Designing a minibinder against a Streptomycetaceae PIN domain-containing protein

The binder covers a surface where nonpolar side chains on the target's strands lie beside loops rich in aspartate and glutamate. The target is a PIN domain-containing protein from Streptomycetaceae, and the binder is a helical miniprotein of 91 residues.

Target sequence: MQRITTAYQDLRHPRRSFARTIARTGPYRDLVGELGSLAELVDDTDIDCDVCFSYLLEAAVPVLVRISMVGPYAVLARAGQDGRIELITGDRDCRSDLERSALHVLLRHQVMVLSADQLEHPVALDLPEIDRPTVHHALFSPEDGIRPW

Starting binder sequence: MSAYGLVDLYIDTVLLMKELKKQSSSEKTQEIIYELRRAVRALSSKKADDPEIRKKVKKELLEILGEANPIAGEKARKRVARIVRIVKALG

In silico complex, binder last:
């Protein structure tokens, strides 16, 4: 993953300092504005632990959006009836106008929405508390944290 | 009766933190928000697969929710009660 190497610089001694710099730059300001026009948007970004922007769109069925600070990759999801996250990766997965609109906002901004298989793919990034680092760890949450799926 | 999972805990906790922020910017409120975030993150962690760690984190989360109750307005108190039910139902 060329983008992972660019962001972390040293895959054996990875540093997350790029996240605070990217957060201050605000690379997705316009995208987030469009999301906020669809529904009330709650910013739940955890800059201390994650390398992604994290948002909740309030609705009868809330929509979760995470956008990586490493590259133009996102997770789009809803809460399933079994208390687990259900990923939304394409139009066929959408169950509401809000979900469809959020998906299209991401695609218009050239952000790739990742599937479960893509997120679980192993990566060569040495993370101290993670035995088997994956794309999800590298792009979104390099510390052991919430796994919405 | 619905089944509850970690996603339900996460969503309701995010909404609680938002509601608390709207009500107060006090240092105590900010401490509670920080502790809520850390406790939910700990409960979602692989380390919480250990039953003793899981029991300890659930206890800590319930204590934090108890501290939130007296500083919360009516809407936030209802959400605290809902989150308590979710935490207890997670097993």
């Amino acid at each position: 993953m060329q983008r992972i190497t660019t962001a972390y610089q040293d895959l054996r001694h990875p540093r997350r300092s790029f996240a605070r710099t990217i957060a201050r730059t605000g690379p997705y300001r316009d995208l987030v504005g469009e999301l906020g026009s669809l529904a009330e948007l709650v910013d739940d970004t955890d800059i201390d632990c994650d390398v992604c922007f994290s948002y909740l769109l309030e609705a009868a069925v809330p929509v979760l959006v995470r956008i990586s600070m490493v590259g133009p990759y996102a997770v789009l999801a809803r809460a399933g009836q079994d208390g687990r996250i259900e990923l939304i990766t394409g139009d066929r997965d959408c169950r509401s106008d809000l979900e469809r609109s959020a998906l299209h906002v991401l695609l218009r901004h050239q952000v790739m929405v990742l599937s479960a298989d893509q997120l679980e793919h192993p990566v060569a990034l040495d993370l101290p508390e993670i035995d088997r680092p994956t794309v999800h760890h590298a792009l979104f949450s390099p510390e052991d944290g919430i796994r919405p799926w | 009766m619905s089944a509850y999972g970690l996603v339900d805990l996460y969503i309701d906790t995010v909404l609680l933190m938002k509601e608390l922020k709207k009500q107060s910017s006090s240092e105590k409120t900010q401490e509670i928000i920080y502790e809520l975030r850390r406790a939910v993150r700990a409960l979602s962690s692989k380390k919480a697969d250990d039953p003793e760690i899981r029991k300890k984190v659930k206890k800590e989360l319930l204590e934090i929710l108890g501290e939130a109750n007296p500083i919360a307005g009516e809407k936030a108190r209802k959400r605290v009660a809902r989150i308590v039910r979710i935490v207890k139902a997670l097993g």

At the start, the binder's first helix lies across the target's strands, touching V42, L56, L64, A79 and I85, while its second helix faces the loops carrying target D44, D46, D50 and I146. All structures here, and all verdicts on whether binding rises, falls or holds, come from computation rather than measurement. Each variant is made from the parent, the best design so far, and takes its place only by improving on it. Replacements always refer to the binder.

1. The V7A variant is predicted to grip the target more tightly than the starting design. In the first helix, binder V7 rests against target A79, G83, R84 and I85, with a backbone hydrogen bond to G83. Alanine keeps that bond and the packing on A79, R84 and I85, and neighbouring binder L6 gains its own backbone bond to G83. The smaller side chain probably lets the two backbones settle together more closely. V7A is carried forward.

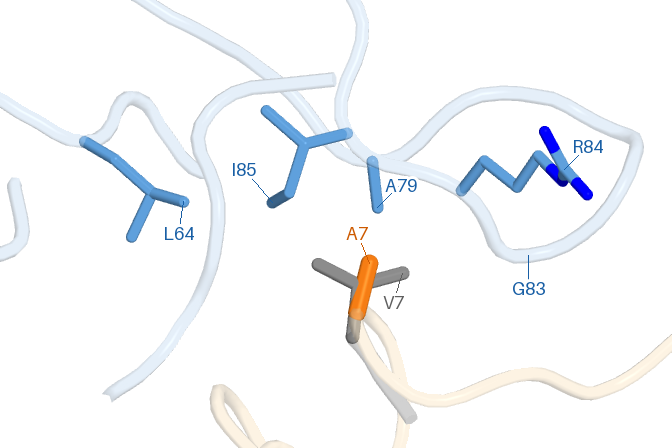
V7A beside target L64, A79, G83, R84 and I85, with the old side chain in gray, the new one in orange and target residues in blue. Each close-up shows one of several predicted models, with close polar atoms joined by dashes; the text counts only contacts that most of the models share.

2. If the binder acquires V14I/M17R/S44Q, the complex is expected to be more stable. I14 covers the same target residues as valine: V42, D44 and L56. Binder M17 only grazes target D44, whereas the positively charged R17 forms a salt bridge with it. In the second helix, Q44 keeps the contact with target I146 and adds a backbone hydrogen bond to target R147. Elsewhere, binder A3 gains a backbone bond to target Q81, I11 reaches target L64, and R37 pairs with target D46, while binder Y10 and R41 give up hydrogen bonds. No single replacement can be credited from this comparison, and all three join V7A in the parent.

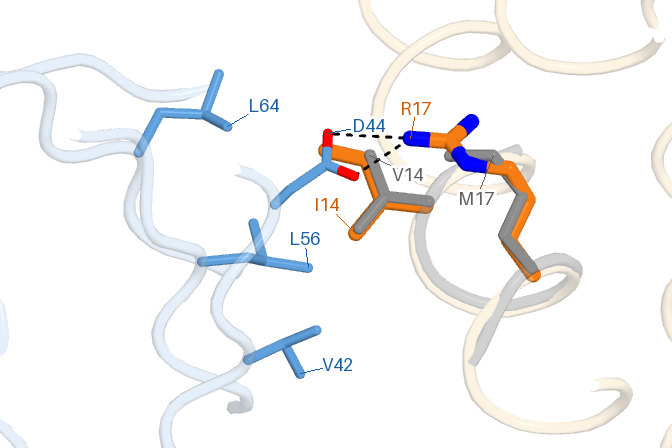
V14I and M17R, shown with target V42, D44, L56 and L64.

3. Against the target, D8H/A42L/K55E is predicted to perform on par with the parent. Binder D8, in the first helix, brushes target A79 and G83, and histidine packs more fully on A79. Binder positions 42 and 55, in the second and third helices, have no lasting target contact before or after, which may be why even a charge reversal passes unnoticed. The parent stays.

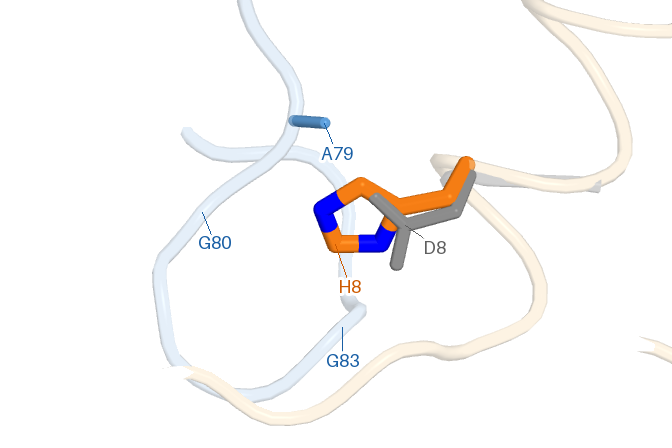
D8H, shown with target A79, G80 and G83.

4. With A3N on the binder, computed binding is level with the parent. Position 3 lies in the loop before the first helix and bonds to target Q81 backbone to backbone. Asparagine keeps this, adds a backbone bond to target G83 and leans on target D82. These additions at the edge of the interface bring no evident gain, and A3N is not kept.

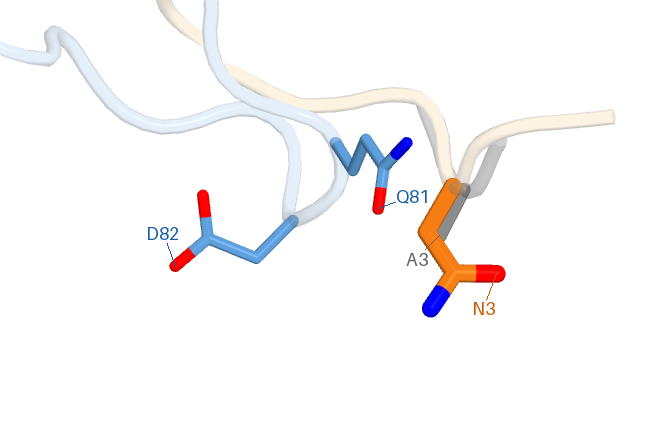
A3N, shown with target Q81 and D82.

5. The predicted affinity of M1S comes out even with the parent's. Neither methionine nor serine at the binder's N-terminus touches the target consistently, so trading a long nonpolar side chain for a short polar one has little to act on. The parent keeps M1.

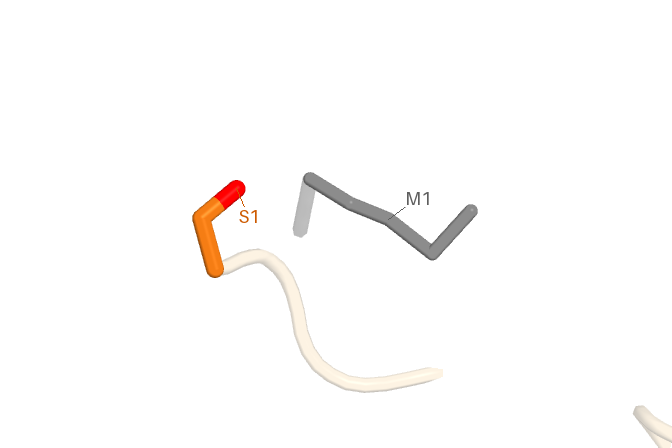
M1S, with no target residue near enough to be drawn.

6. M1S/E31D/L62F is expected to leave binding as it is. These positions, at the binder's N-terminus and in its second and third helices, make no sustained contact with the target in either design. Binder I11 picks up a contact with target A79, but without apparent benefit. None of the three is kept.

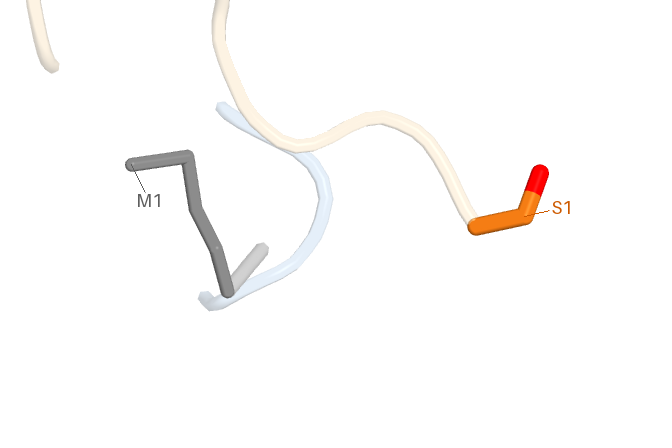
M1S, with the old binder laid onto the new pose and no target residue close enough to show.

7. The D8A variant's modelled grip is looser than the parent's. Alanine gives up aspartate's light touch on target A79 and G83, and binder A3 loses its backbone bond to target Q81. A side chain longer than alanine may help seat this end of the helix, although such slender contacts do not fully explain the loss. D8 stays.

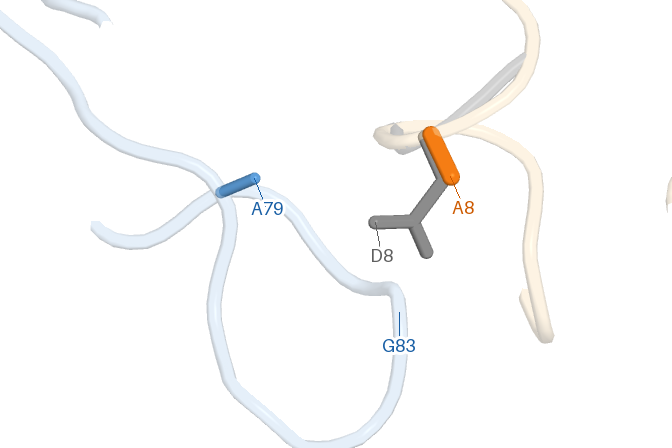
D8A, shown with target A79 and G83.

8. With D8H alone, the complex is predicted to be as stable as before. Histidine again packs on target A79, where aspartate only skims the surface. Binder position 8 therefore does not seem to need a negative charge: both side chains that reach the target serve, while the one too short to reach does less well. The parent is unchanged.

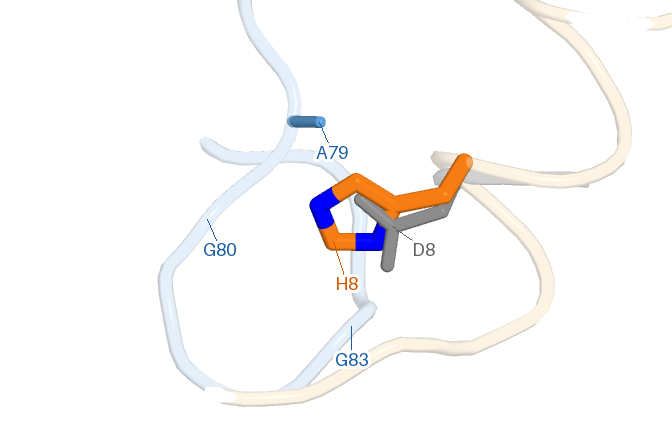
D8H on its own, shown with target A79, G80 and G83.

9. A3M is predicted to perform about as well as the parent. Methionine preserves the backbone bond to target Q81 and adds packing on target D82, as asparagine does. Polar and nonpolar side chains thus fare alike here, as one might expect where the existing contact uses the main chain. A3 stays.

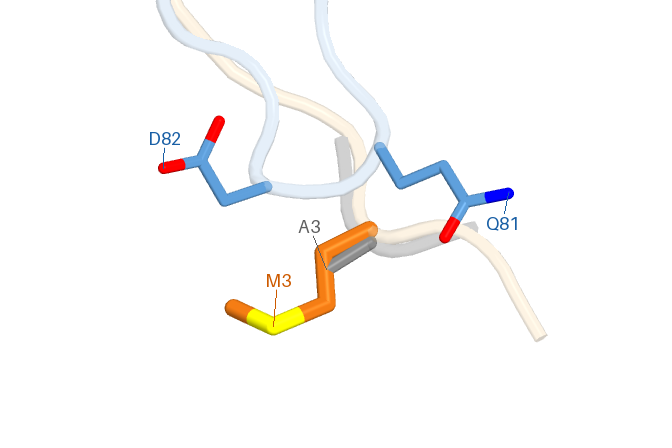
A3M, shown with target Q81 and D82.

10. With M1S/A3N/D8H on the binder, computed binding is flat against the parent. S1 stays clear of the target and H8 packs on target A79, but N3 now only grazes target G83 and lacks the backbone bond to Q81. Individually neutral replacements remain neutral together, and none is kept. The Q81 bond appears dispensable here, which cautions against blaming its loss alone for the D8A result.

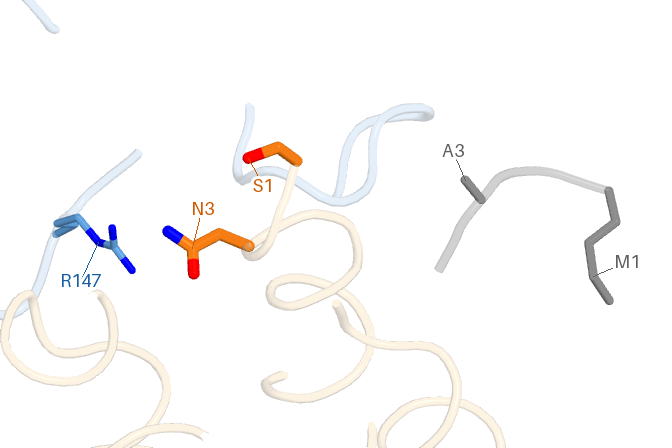
A3N and M1S, shown with target R147 and with the old binder laid onto the new pose.

11. The predicted affinity of I14F/K18F/R38A falls far behind the parent's. In the parent, binder I14 sits on target V42, D44 and L56, K18 forms salt bridges with target E40 and E58, and R38, in the second helix, pairs with target D46. The variant has no reliable modelled placement, so its contacts cannot be read. It removes two positive charges facing acidic residues and introduces two bulky rings; either change could hurt, and their shares cannot be separated. It is discarded.

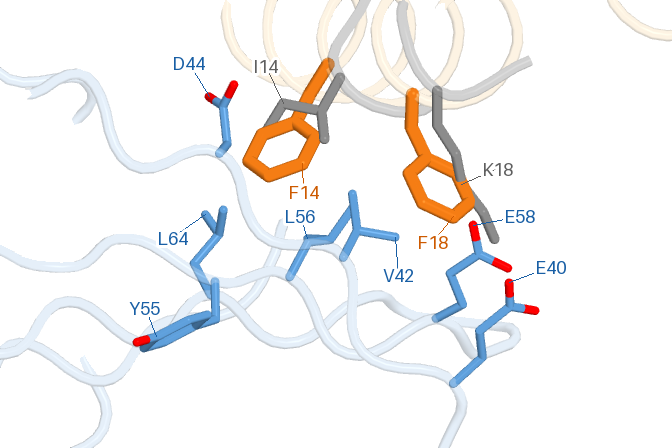
I14F and K18F, shown with target E40, V42, D44, Y55, L56, E58 and L64.

12. L15M/R41F/D49N is expected to weaken binding greatly. M15 packs on target L56 and E58 just as leucine does. Binder R41 forms salt bridges with target D46 and D50, despite lying near the like-charged target R66; phenylalanine loses them and merely brushes target E143, D144 and G145. In the loop after the second helix, N49 loses aspartate's salt bridge to target R147. Binder R37 also loses its hydrogen bond to the target D44 backbone, and I11 shifts from target L64 to A79. The lost charge pairs are the likeliest cause, though no replacement is isolated. The parent stays.

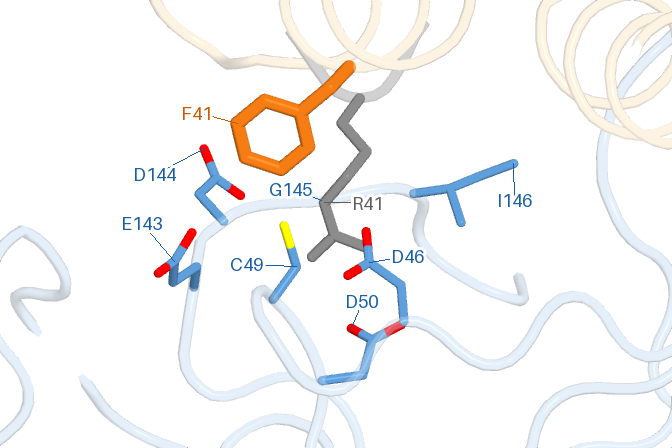
R41F, shown with target D46, C49, D50 and E143 through I146.

13. The S45Q variant is predicted to hold the target no more or less tightly than the parent. Binder S45, just past the second helix, hydrogen-bonds to target D144, whereas the longer glutamine rests on target G145. Meanwhile binder Y10 gains a hydrogen bond to target R66, and R41 gains one to target S141. The gains and the loss may roughly cancel, and S45 stays.

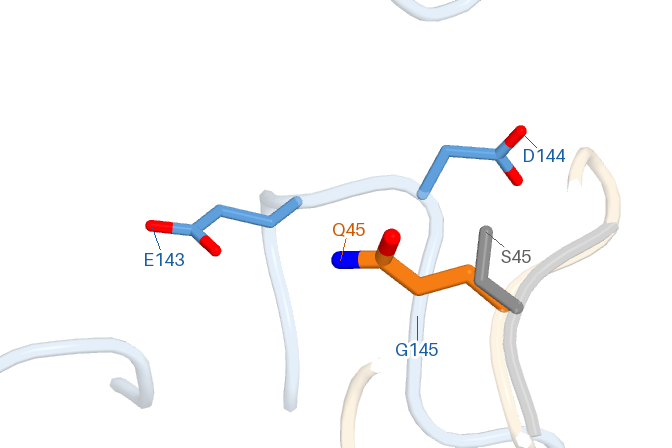
S45Q, shown with target E143, D144 and G145.

14. If the binder takes on A3E, the modelled complex is as stable as before. Glutamate retains the backbone bond to target Q81 and adds no contact. Even a negative charge near target D82 is tolerated, probably because the side chain can face solvent. A3E is not kept.

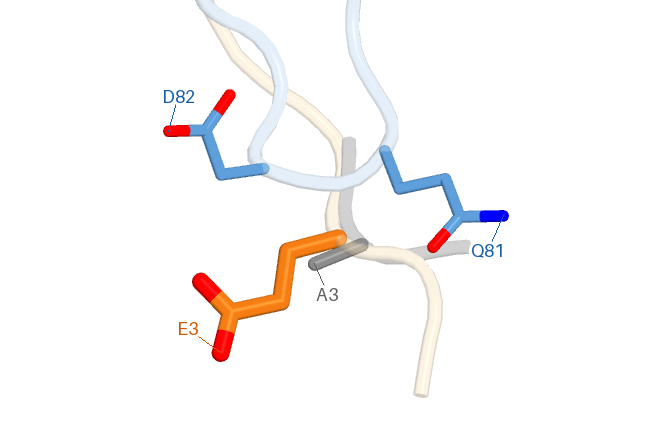
A3E, shown with target Q81 and D82.

15. K18E/R37M/K46V is predicted to perform far worse than the parent. K18E puts a negative charge where lysine pairs with target E40 and E58. R37M removes a side chain that forms salt bridges with target D44 and D46 and bonds to the D44 backbone. Binder K46, in a loop, has only fleeting contact with target D144 and R147. No trustworthy arrangement emerges for this complex, so repulsion at 18 and lost pairing at 37 are inferences from the parent's contacts. The variant is set aside.

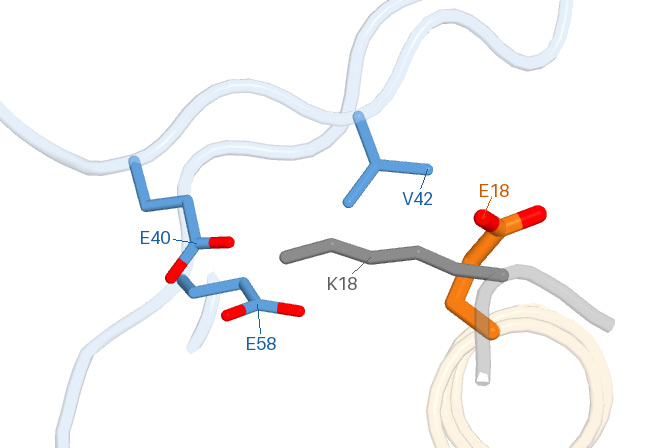
K18E, shown with target E40, V42 and E58.

16. With I11R on the binder, computed binding is sharply down against the parent. Binder I11 nestles among target L56, P62 and L64, a nonpolar patch under the first helix. The arginine variant cannot be placed on the target with confidence. A long, charged side chain would probably have to shed its water here without a charged partner in return. The loss belongs to this one replacement, and I11 stays.

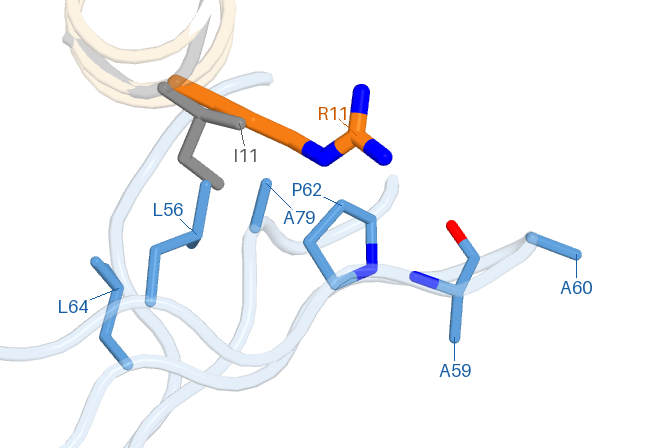
I11R, with the variant laid onto the earlier design's pose, shown with target L56, A59, A60, P62, L64 and A79.

17. The predicted affinity of L6T/A7S/K18M comes out far behind the parent's. T6 and S7 both keep their backbone bonds to target G83. Serine adds hydrogen bonds to the backbone of target G83 and R84 but no longer packs on A79, and binder A3 loses its bond to target Q81. M18 still touches target V42 but cannot form lysine's salt bridges with E40 and E58. Those lost pairs are a plausible cause, although a polar group at position 7 may also contribute. None of these is carried forward.

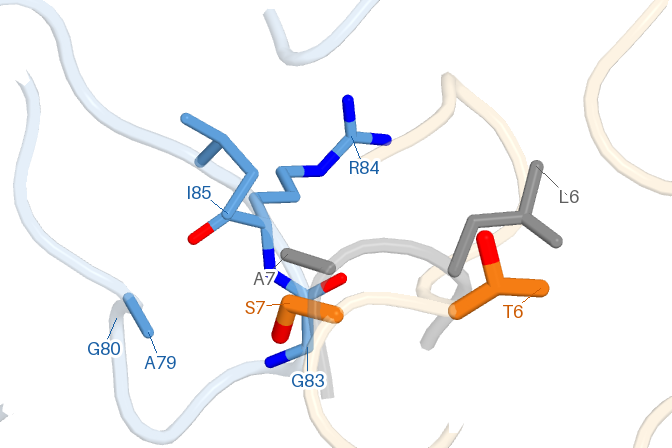
A7S and L6T, shown with target A79, G80, G83, R84 and I85.

18. I14W is expected to weaken binding severely. Isoleucine fits against target V42, D44 and L56, whereas the tryptophan variant finds no dependable position on the target. The large, rigid ring probably cannot fit between helix and strands. That reading also suits the earlier variant containing I14F, though other replacements accompany it there. I14 stays.

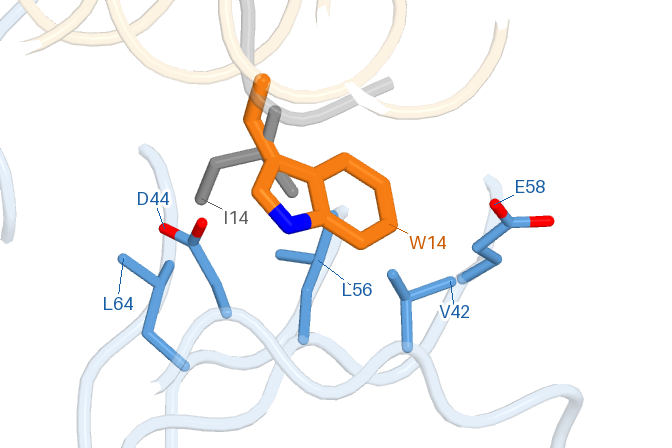
I14W, shown with target V42, D44, L56, E58 and L64.

19. The I14V variant's predicted grip is about the same as the parent's. Valine covers the same target V42, D44 and L56, and binder Y10 regains its hydrogen bond to D44. Either compact, branched side chain seems to suit the site. Because this reverses V14I alone, it suggests that the gain in variant 2 comes mainly from M17R, S44Q or both. The parent keeps I14.

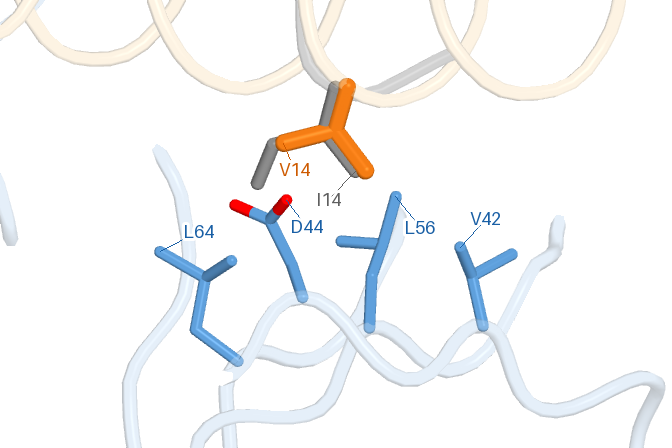
I14V, shown with target V42, D44, L56 and L64.

The best design overall is V7A/V14I/M17R/S44Q. It is predicted to bind far better than the starting design, and its interface is modelled with confidence.

Final binder sequence: MSAYGLADLYIDTILLRKELKKQSSSEKTQEIIYELRRAVRALQSKKADDPEIRKKVKKELLEILGEANPIAGEKARKRVARIVRIVKALG

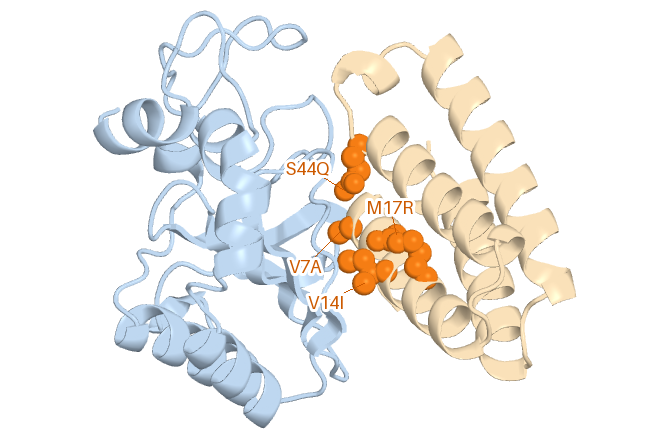
The whole final complex, with the target in pale blue, the binder in pale orange and side chains that differ from the start as orange spheres.

For this target, the predictions favor a first helix with a compact, nonpolar face. Binder position 7 does better with alanine than valine where the backbone meets target G83. Position 11 suits isoleucine against target L56, P62 and L64, and position 14 takes isoleucine or valine over target V42 and L56. At position 8, aspartate or histidine is preferred to alanine.

Around that face, the predictions favor complementary charges: binder R17 at target D44, K18 between target E40 and E58, R37, R38 and R41 along the loop bearing target D44, D46 and D50, and D49 opposite target R147. Binder Q44, against target I146, belongs to the favored set too. These residues are only ever changed in combination, so their individual worth is less certain.

The changes to avoid are arginine in the nonpolar patch at binder position 11, a large aromatic ring at 14, and combinations that strip away or reverse the interface charges. The replacements tried at binder positions 1, 3, 31, 42, 45, 55 and 62 are tolerated but offer no predicted gain.